A binder for this site on a DUF1232 domain-containing protein from Gammaproteobacteria had to cover leucine, valine and aromatic side chains spread over several helices, while accommodating the lysines and acidic residues around them. All structures and outcomes described here were computed from models of the interface, not measured.

Target sequence: MNEQEAKEKLESSSRKVTDKDIQHVLDKEQIIEEKVQKSGTLRKYFNVVKSMYGLVKAYWKGEYREIPWFTIAAIVTALLYVFNPLDVLPDVIPFLGLTDDALILAVCLKLVQQDLDDYEAWRAENDSPGSEHPDTNIE

Starting design, a three-helix minibinder of 64 residues: SRRRRRFTEMFEEFDEVAAEALEILEARVPGDDERKRRLLDELYDAKRRGDFIAFLRTLIEFLA

Predicted structure:
Amino acid sequence: MNEQEAKEKLESSSRKVTDKDIQHVLDKEQIIEEKVQKSGTLRKYFNVVKSMYGLVKAYWKGEYREIPWFTIAAIVTALLYVFNPLDVLPDVIPFLGLTDDALILAVCLKLVQQDLDDYEAWRAENDSPGSEHPDTNIE
Amino acid sequence: SRRRRRFTEMFEEFDEVAAEALEILEARVPGDDERKRRLLDELYDAKRRGDFIAFLRTLIEFLA
Repeated sequence: MNEQEAKEKLESSSRKVTDKDIQHVLDKEQIIEEKVQKSGTLRKYFNVVKSMYGLVKAYWKGEYREIPWFTIAAIVTALLYVFNPLDVLPDVIPFLGLTDDALILAVCLKLVQQDLDDYEAWRAENDSPGSEHPDTNIE
Repeated sequence: SRRRRRFTEMFEEFDEVAAEALEILEARVPGDDERKRRLLDELYDAKRRGDFIAFLRTLIEFLA
């Protein structure tokens, strides 16, 4: 599979996520972050979830667009699970040392970690008072 | 500086993480649970297609 074929496949895969899904996840940021912070199994992901929200917000506002849409779609999908299922599923399956919520976040994180790292580097350059002009990486 | 990840590398990373997740899930399926067996088949199909979103959504349904 060549690079263009891979790009087309990933874009096709991510079309299932809509702007309404993004807006919904952003509207529930405080609730989701509190659930993650208060969960014994999810608390270790709290800073990652904050980074995910930072990235999605920057993307939604048009401030940071140098990531594939599928990354946004994957993050939004995982965050919708964290918000929705905690009231329905008992989080009591320590089998293999994982809970259901933690498995979904772990899978999502493995898929998007590089893009989160790139976003955090971009943010450090652009959110600091007195920071220099942002670099444009065009190849 | 760190170069941007290629789309082909993203597929390889998805394939790896999906395989790891499927190993965990296979250990959790009772032999006579028709719903989880169907969802497991759907997860394998999403992995084979490289469909990240279908994989995550089906994983969510499996774990619900």

Each variant was made from, and compared with, the best design up to that point, called the reference.

## Variant 1: threonine 8

T8→K replaced a helix 1 threonine that lay against target N2, E3 and A6 and hydrogen-bonded to E3 through both backbone and side chain. The variant ranked lower and was dropped. It could not be placed reliably on the target, perhaps because a long lysine cannot reproduce the short hydroxyl bond, despite its complementary charge.

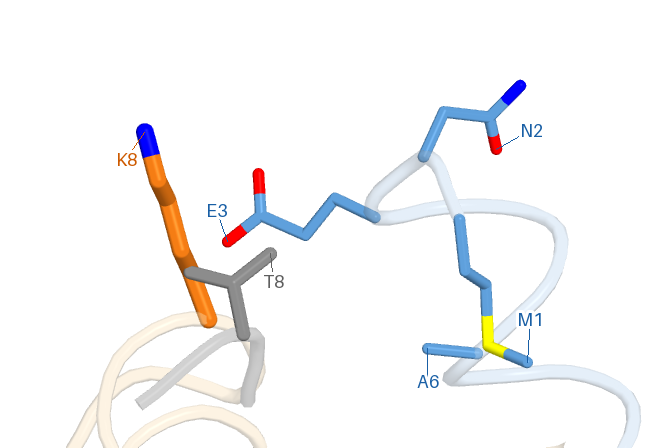
T8→K, with the old side chain in gray, the new one in orange, and target M1, N2, E3 and A6 in blue. Here and below, any dashes link polar atoms that lie close in one sampled model; a bond that most other predictions lack is treated as absent in the text.

## Variant 2: phenylalanine 52

F52→G removed a helix 3 ring that touched target L10 and F70, at a position whose backbone bonded to target S13. This was predicted to impair binding, and the reference stayed. No dependable pose emerged, suggesting that the starting arrangement relied on this ring.

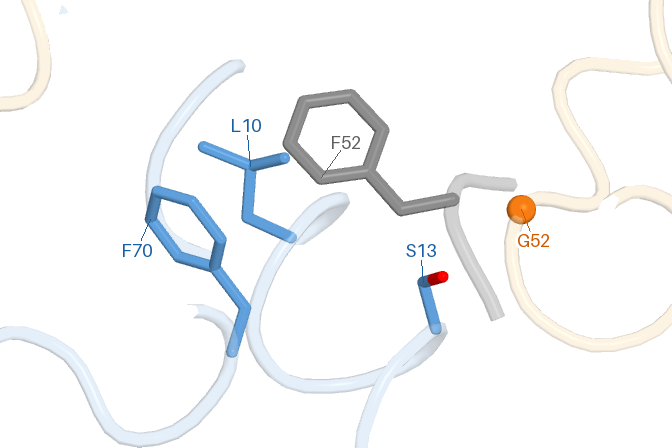
F52→G laid onto the earlier pose, beside target L10, S13 and F70.

## Variant 3: positions 2, 7 and 25

R2→P, F7→Y and L25→V came together. R2, in the opening loop, had touched target Q114. In helix 1, F7 had sat among target E3, A6, K7, L10 and P68, while L25 grazed target L103.

The modelled interface improved, and all three were kept. Y7 retained the ring's contacts except target P68, whereas P2 and V25 had no steady partner. These contacts did not explain the gain or single out a substitution.

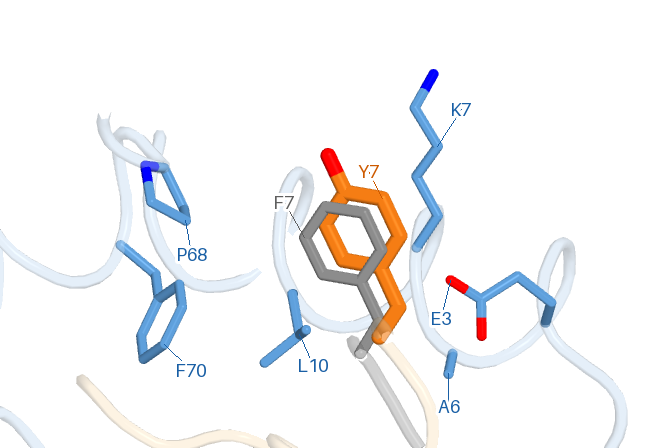
F7→Y among target E3, A6, K7, L10, P68 and F70.

## Variant 4: arginine 28

R28→F exchanged the helix 1 arginine that formed a salt bridge with target D100. Expected to be a weaker binder, the variant was set aside. Its placement was uncertain, plausibly because a neutral ring cannot pair with the carboxylate.

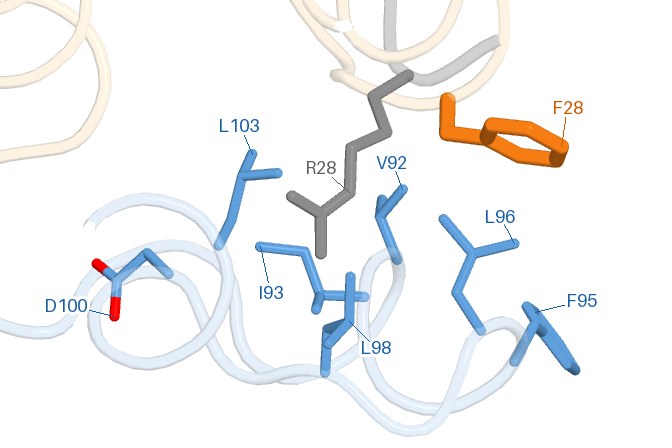
R28→F near target F95, L98, D100 and L103.

## Variant 5: leucine 63

L63→V shortened a helix 3 side chain resting on target D100, L103 and I104. The ranking was essentially unchanged, so leucine stayed. V63 still reached target D100 and I104, and losing the L103 contact apparently cost little in this setting.

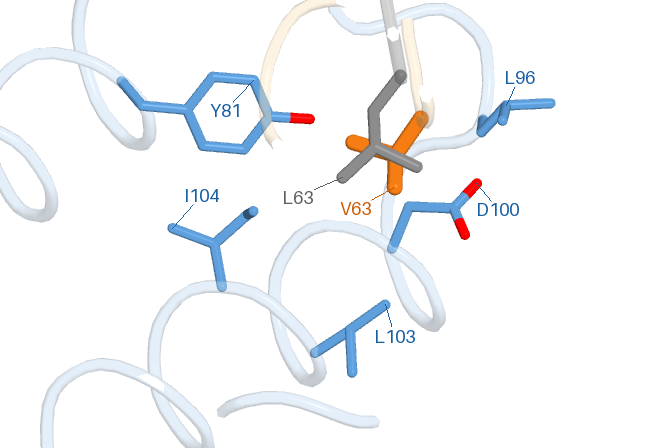
L63→V beside target D100, L103 and I104.

## Variant 6: positions 49, 59 and 63

R49→H in helix 2 accompanied L59→N and L63→F in helix 3. R49 had only brushed target K9, but both leucines had lain against target I104, with L63 also meeting target D100 and L103.

The variant ranked far lower and was discarded, with no reliable pose. A polar amide on a hydrophobic patch or crowding by the larger ring could have been responsible, but no substitution was tested alone.

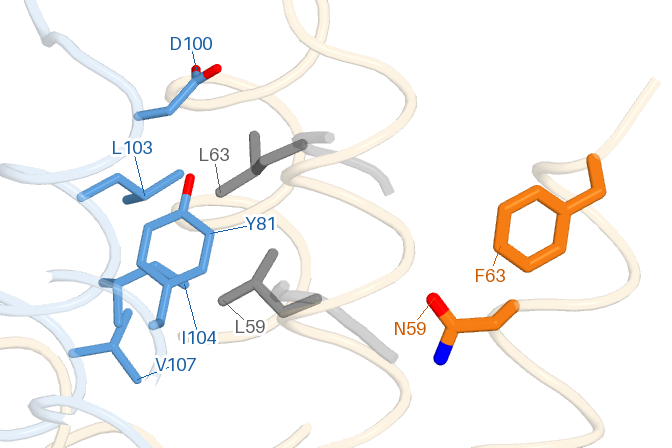
L59→N and L63→F laid onto the earlier pose, near target D100, L103, I104 and V107.

## Variant 7: isoleucine 53

I53→F enlarged a helix 3 residue that contacted target S13, K16, V17 and A73. The substitution was predicted to improve binding and entered the reference.

The binder shifted, setting F53 against target E11, S14, F70, A73 and A74. Binder F14 gained contact with target L10, and binder G50 formed a backbone hydrogen bond with it, although binder Y7 and M10 lost some contacts. The ring probably favored a different seating between the target's helices.

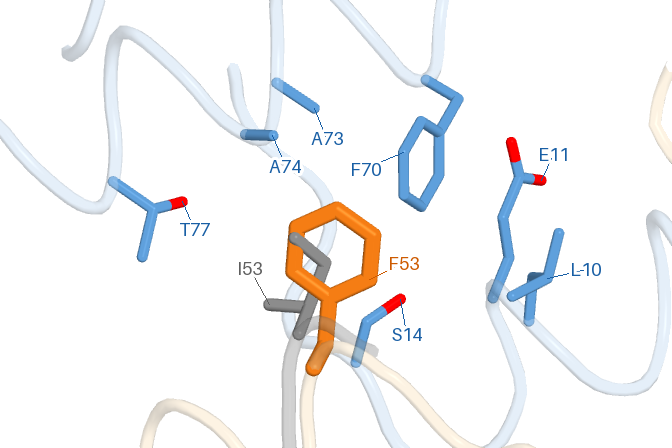
I53→F among target E11, S14, F70, A73 and A74.

## Variant 8: positions 11 and 13

F11→A and E13→R both lay in helix 1. F11 had covered target M1, K9 and L10, while E13 scarcely reached target K110 and L111. The pair ranked higher and was carried forward.

A11 made only glancing contacts, R13 settled against target K110, and binder R57 gained a hydrogen bond to the backbone of target S13. Reduced bulk at position 11 or longer reach at 13 may have helped, but their effects were not separated.

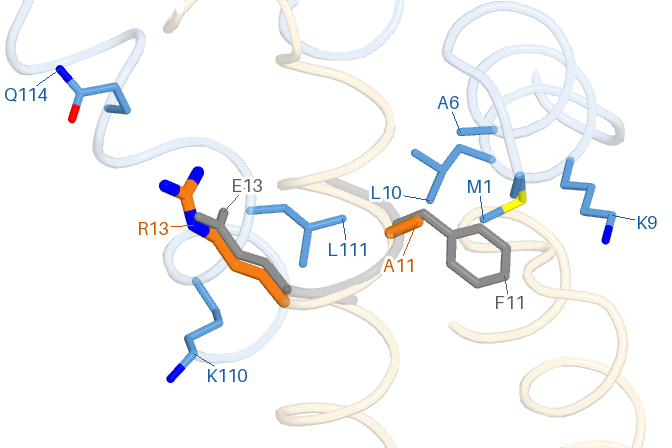
F11→A and E13→R with target M1, K9, L10, K110 and L111.

## Variant 9: aspartate 51

D51→A, in the loop before helix 3, replaced a residue that hydrogen-bonded to target S12 and S13. The modelled interface improved, making this the reference.

A51 only skimmed target K9, L10 and S12. Elsewhere, binder R13 bonded to the backbone of target K110, and binder E20 formed a salt bridge with that lysine. The aspartate's hydrogen bonds may not have repaid the cost of stripping water from its charge.

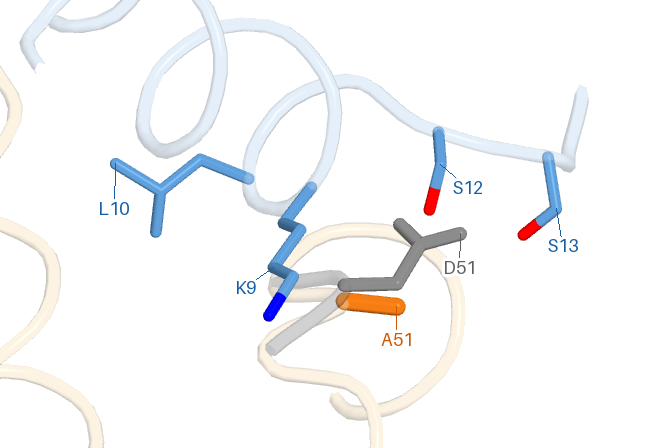
D51→A beside target K9, L10, S12 and S13.

## Variant 10: leucine 63

L63→V was tried on the current reference, where the leucine touched target D101, L103 and I104. It was predicted to impair binding severely and was not kept. The model no longer settled on a trustworthy pose. Since the same substitution had been neutral earlier, the reseated binder may have depended more on leucine's reach.

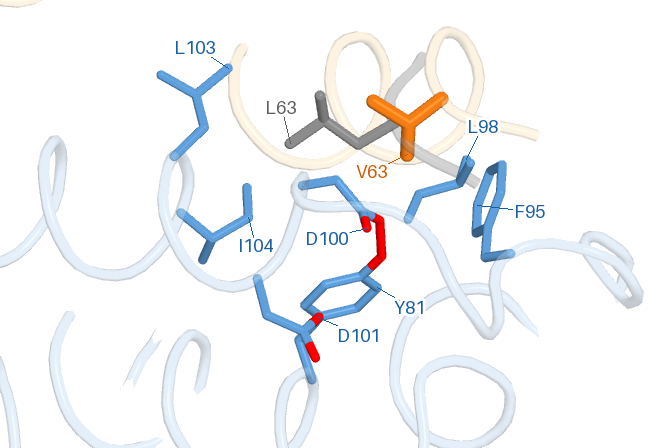
L63→V near target D100, D101, L103 and I104.

## Variant 11: phenylalanine 52

F52→G now removed a ring lying against target L10, F70, A74 and L111. The variant was expected to be a stronger binder and became the reference.

G52 made little contact, but binder F14 regained target L111, while binder Y7 reached target E11 and bonded to the backbone of target W69. With F53 supplying a ring next door, the one that had mattered in the starting design had probably become dispensable, and its removal may have let helix 1 settle.

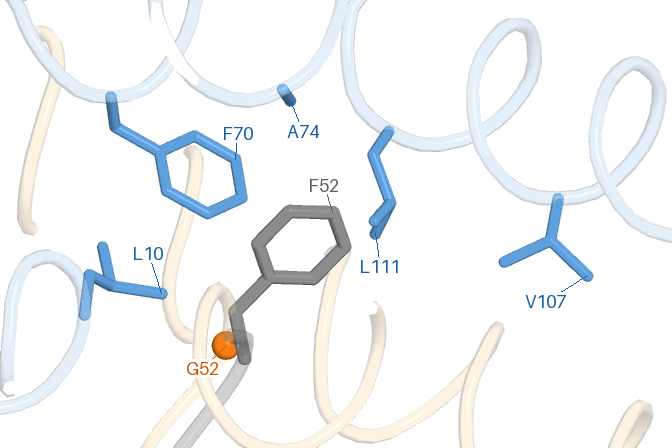
F52→G among target L10, F70, A74, V107 and L111.

## Variant 12: positions 24 and 51

I24→F changed a helix 1 contact with target L103, and A51→D changed the loop residue grazing target K9 and L10. The modelled interface deteriorated sharply, so neither was kept. F24 still met target L103, and D51 hydrogen-bonded to target S13. The returning charge was a plausible cause, though this pair alone could not establish that.

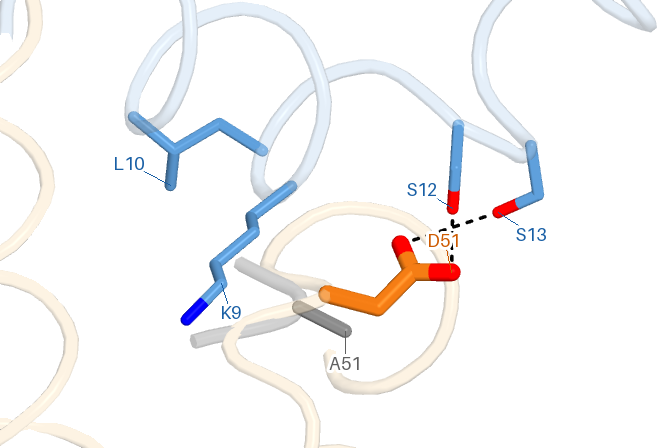
A51→D beside target K9, L10, S12 and S13.

## Variant 13: positions 4 and 51

R4→Q and A51→G altered two loop residues with marginal contacts, R4 with target E3 and A51 with target K9 and L10. The variant ranked far lower and was dropped.

Q4 still brushed target E3, G51 had no steady contact, and binder R13 lost its bond to target K110. A run of glycines from 50 to 52 may have made the loop too flexible, although an effect of Q4 could not be excluded.

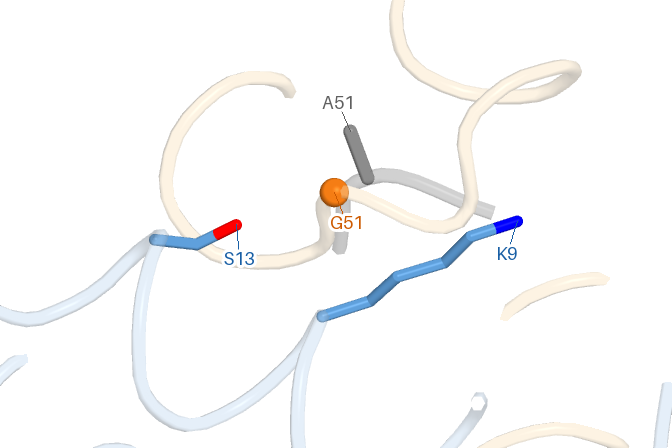
A51→G near target K9 and S13.

## Variant 14: alanine 51

A51→D alone replaced the alanine that lightly touched target K9 and L10. A much weaker binder was expected, and alanine stayed.

D51 hydrogen-bonded to target S13, and binder G52 gained a backbone bond to target L10. Aspartate was thus enough to cause a large predicted loss despite the added bonds, consistent with a penalty for partly burying its charge.

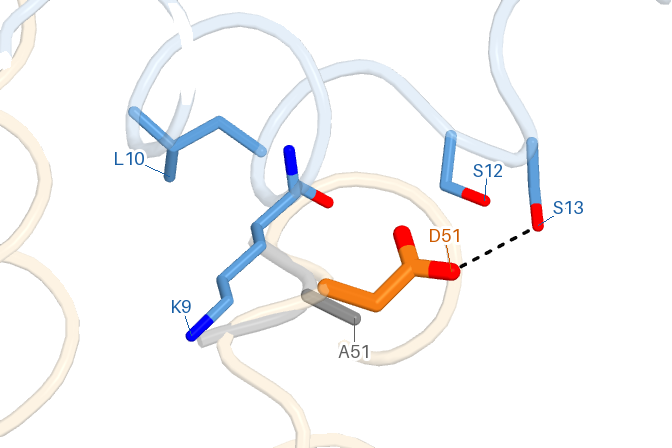
A51→D with target K9, L10, S12 and S13.

## Variant 15: tyrosine 7

Y7→D replaced the helix 1 ring that nestled among target E3, A6, K7, E11 and P68 and hydrogen-bonded to target E11 and the W69 backbone. Predicted binding was greatly impaired, and the reference stood. No convincing pose remained, probably because aspartate could not fill the space and brought negative charge near the target's glutamates.

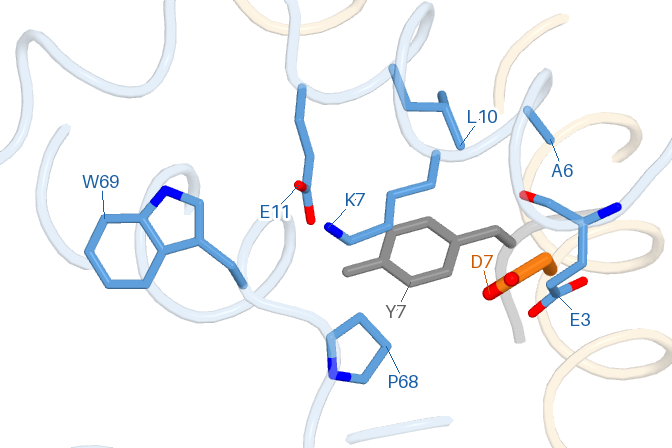
Y7→D laid onto the earlier pose, among target E3, K7, E11, P68 and W69.

## Variant 16: arginine 3

R3→P replaced an arginine in the opening loop that bonded to the backbone of target E66 and paired with target D118. The ranking hardly moved, and arginine was retained. P3 had no steady target contact, suggesting that these peripheral interactions contributed little overall.

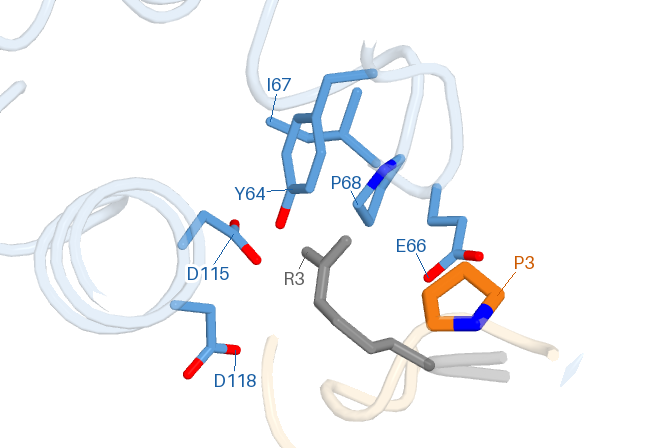
R3→P near target E66, P68, D115 and D118.

## The resulting design

Variant 11 was the best overall and ranked far higher than the start, with a confidently predicted interface. It carried R2→P, F7→Y, F11→A, E13→R, L25→V, D51→A, F52→G and I53→F.

Final sequence: SPRRRRYTEMAERFDEVAAEALEIVEARVPGDDERKRRLLDELYDAKRRGAGFAFLRTLIEFLA

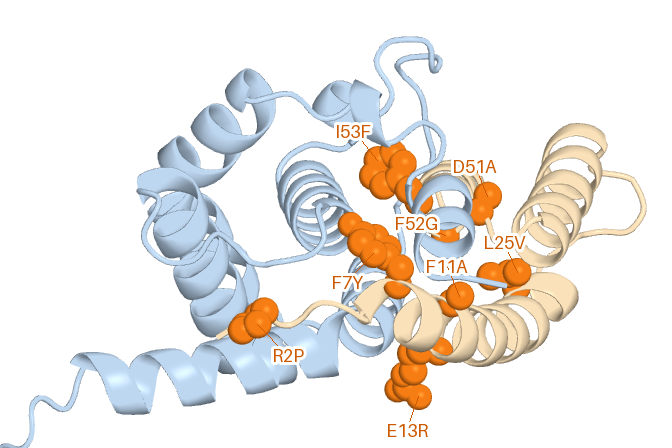
The final complex, with the target in pale blue, the binder in pale orange and side chains that differ from the start as orange spheres.

## What the target wants from a binder

The predictions favored aromatic anchors at binder position 7, between the target's first helix and its P68 and W69, and at position 53, against target S14, F70 and A73. Hydrophobic binder residues F14, V17, I24, L59, I60 and L63 covered the target helix from L103 to L111, with leucine the safest choice at 63. Around them, binder T8 hydrogen-bonded to target E3, binder R28 paired with target D100, and binder R13 and E20 engaged target K110.

Beside F53, the models preferred small residues: alanine at 51 and glycine at 52, the latter only in the later, reseated design. They disfavored aspartate at 7 or 51, lysine at 8 and phenylalanine at 28. Glycine at 51 and asparagine at 59 were also suspect, though each was tested only alongside other substitutions.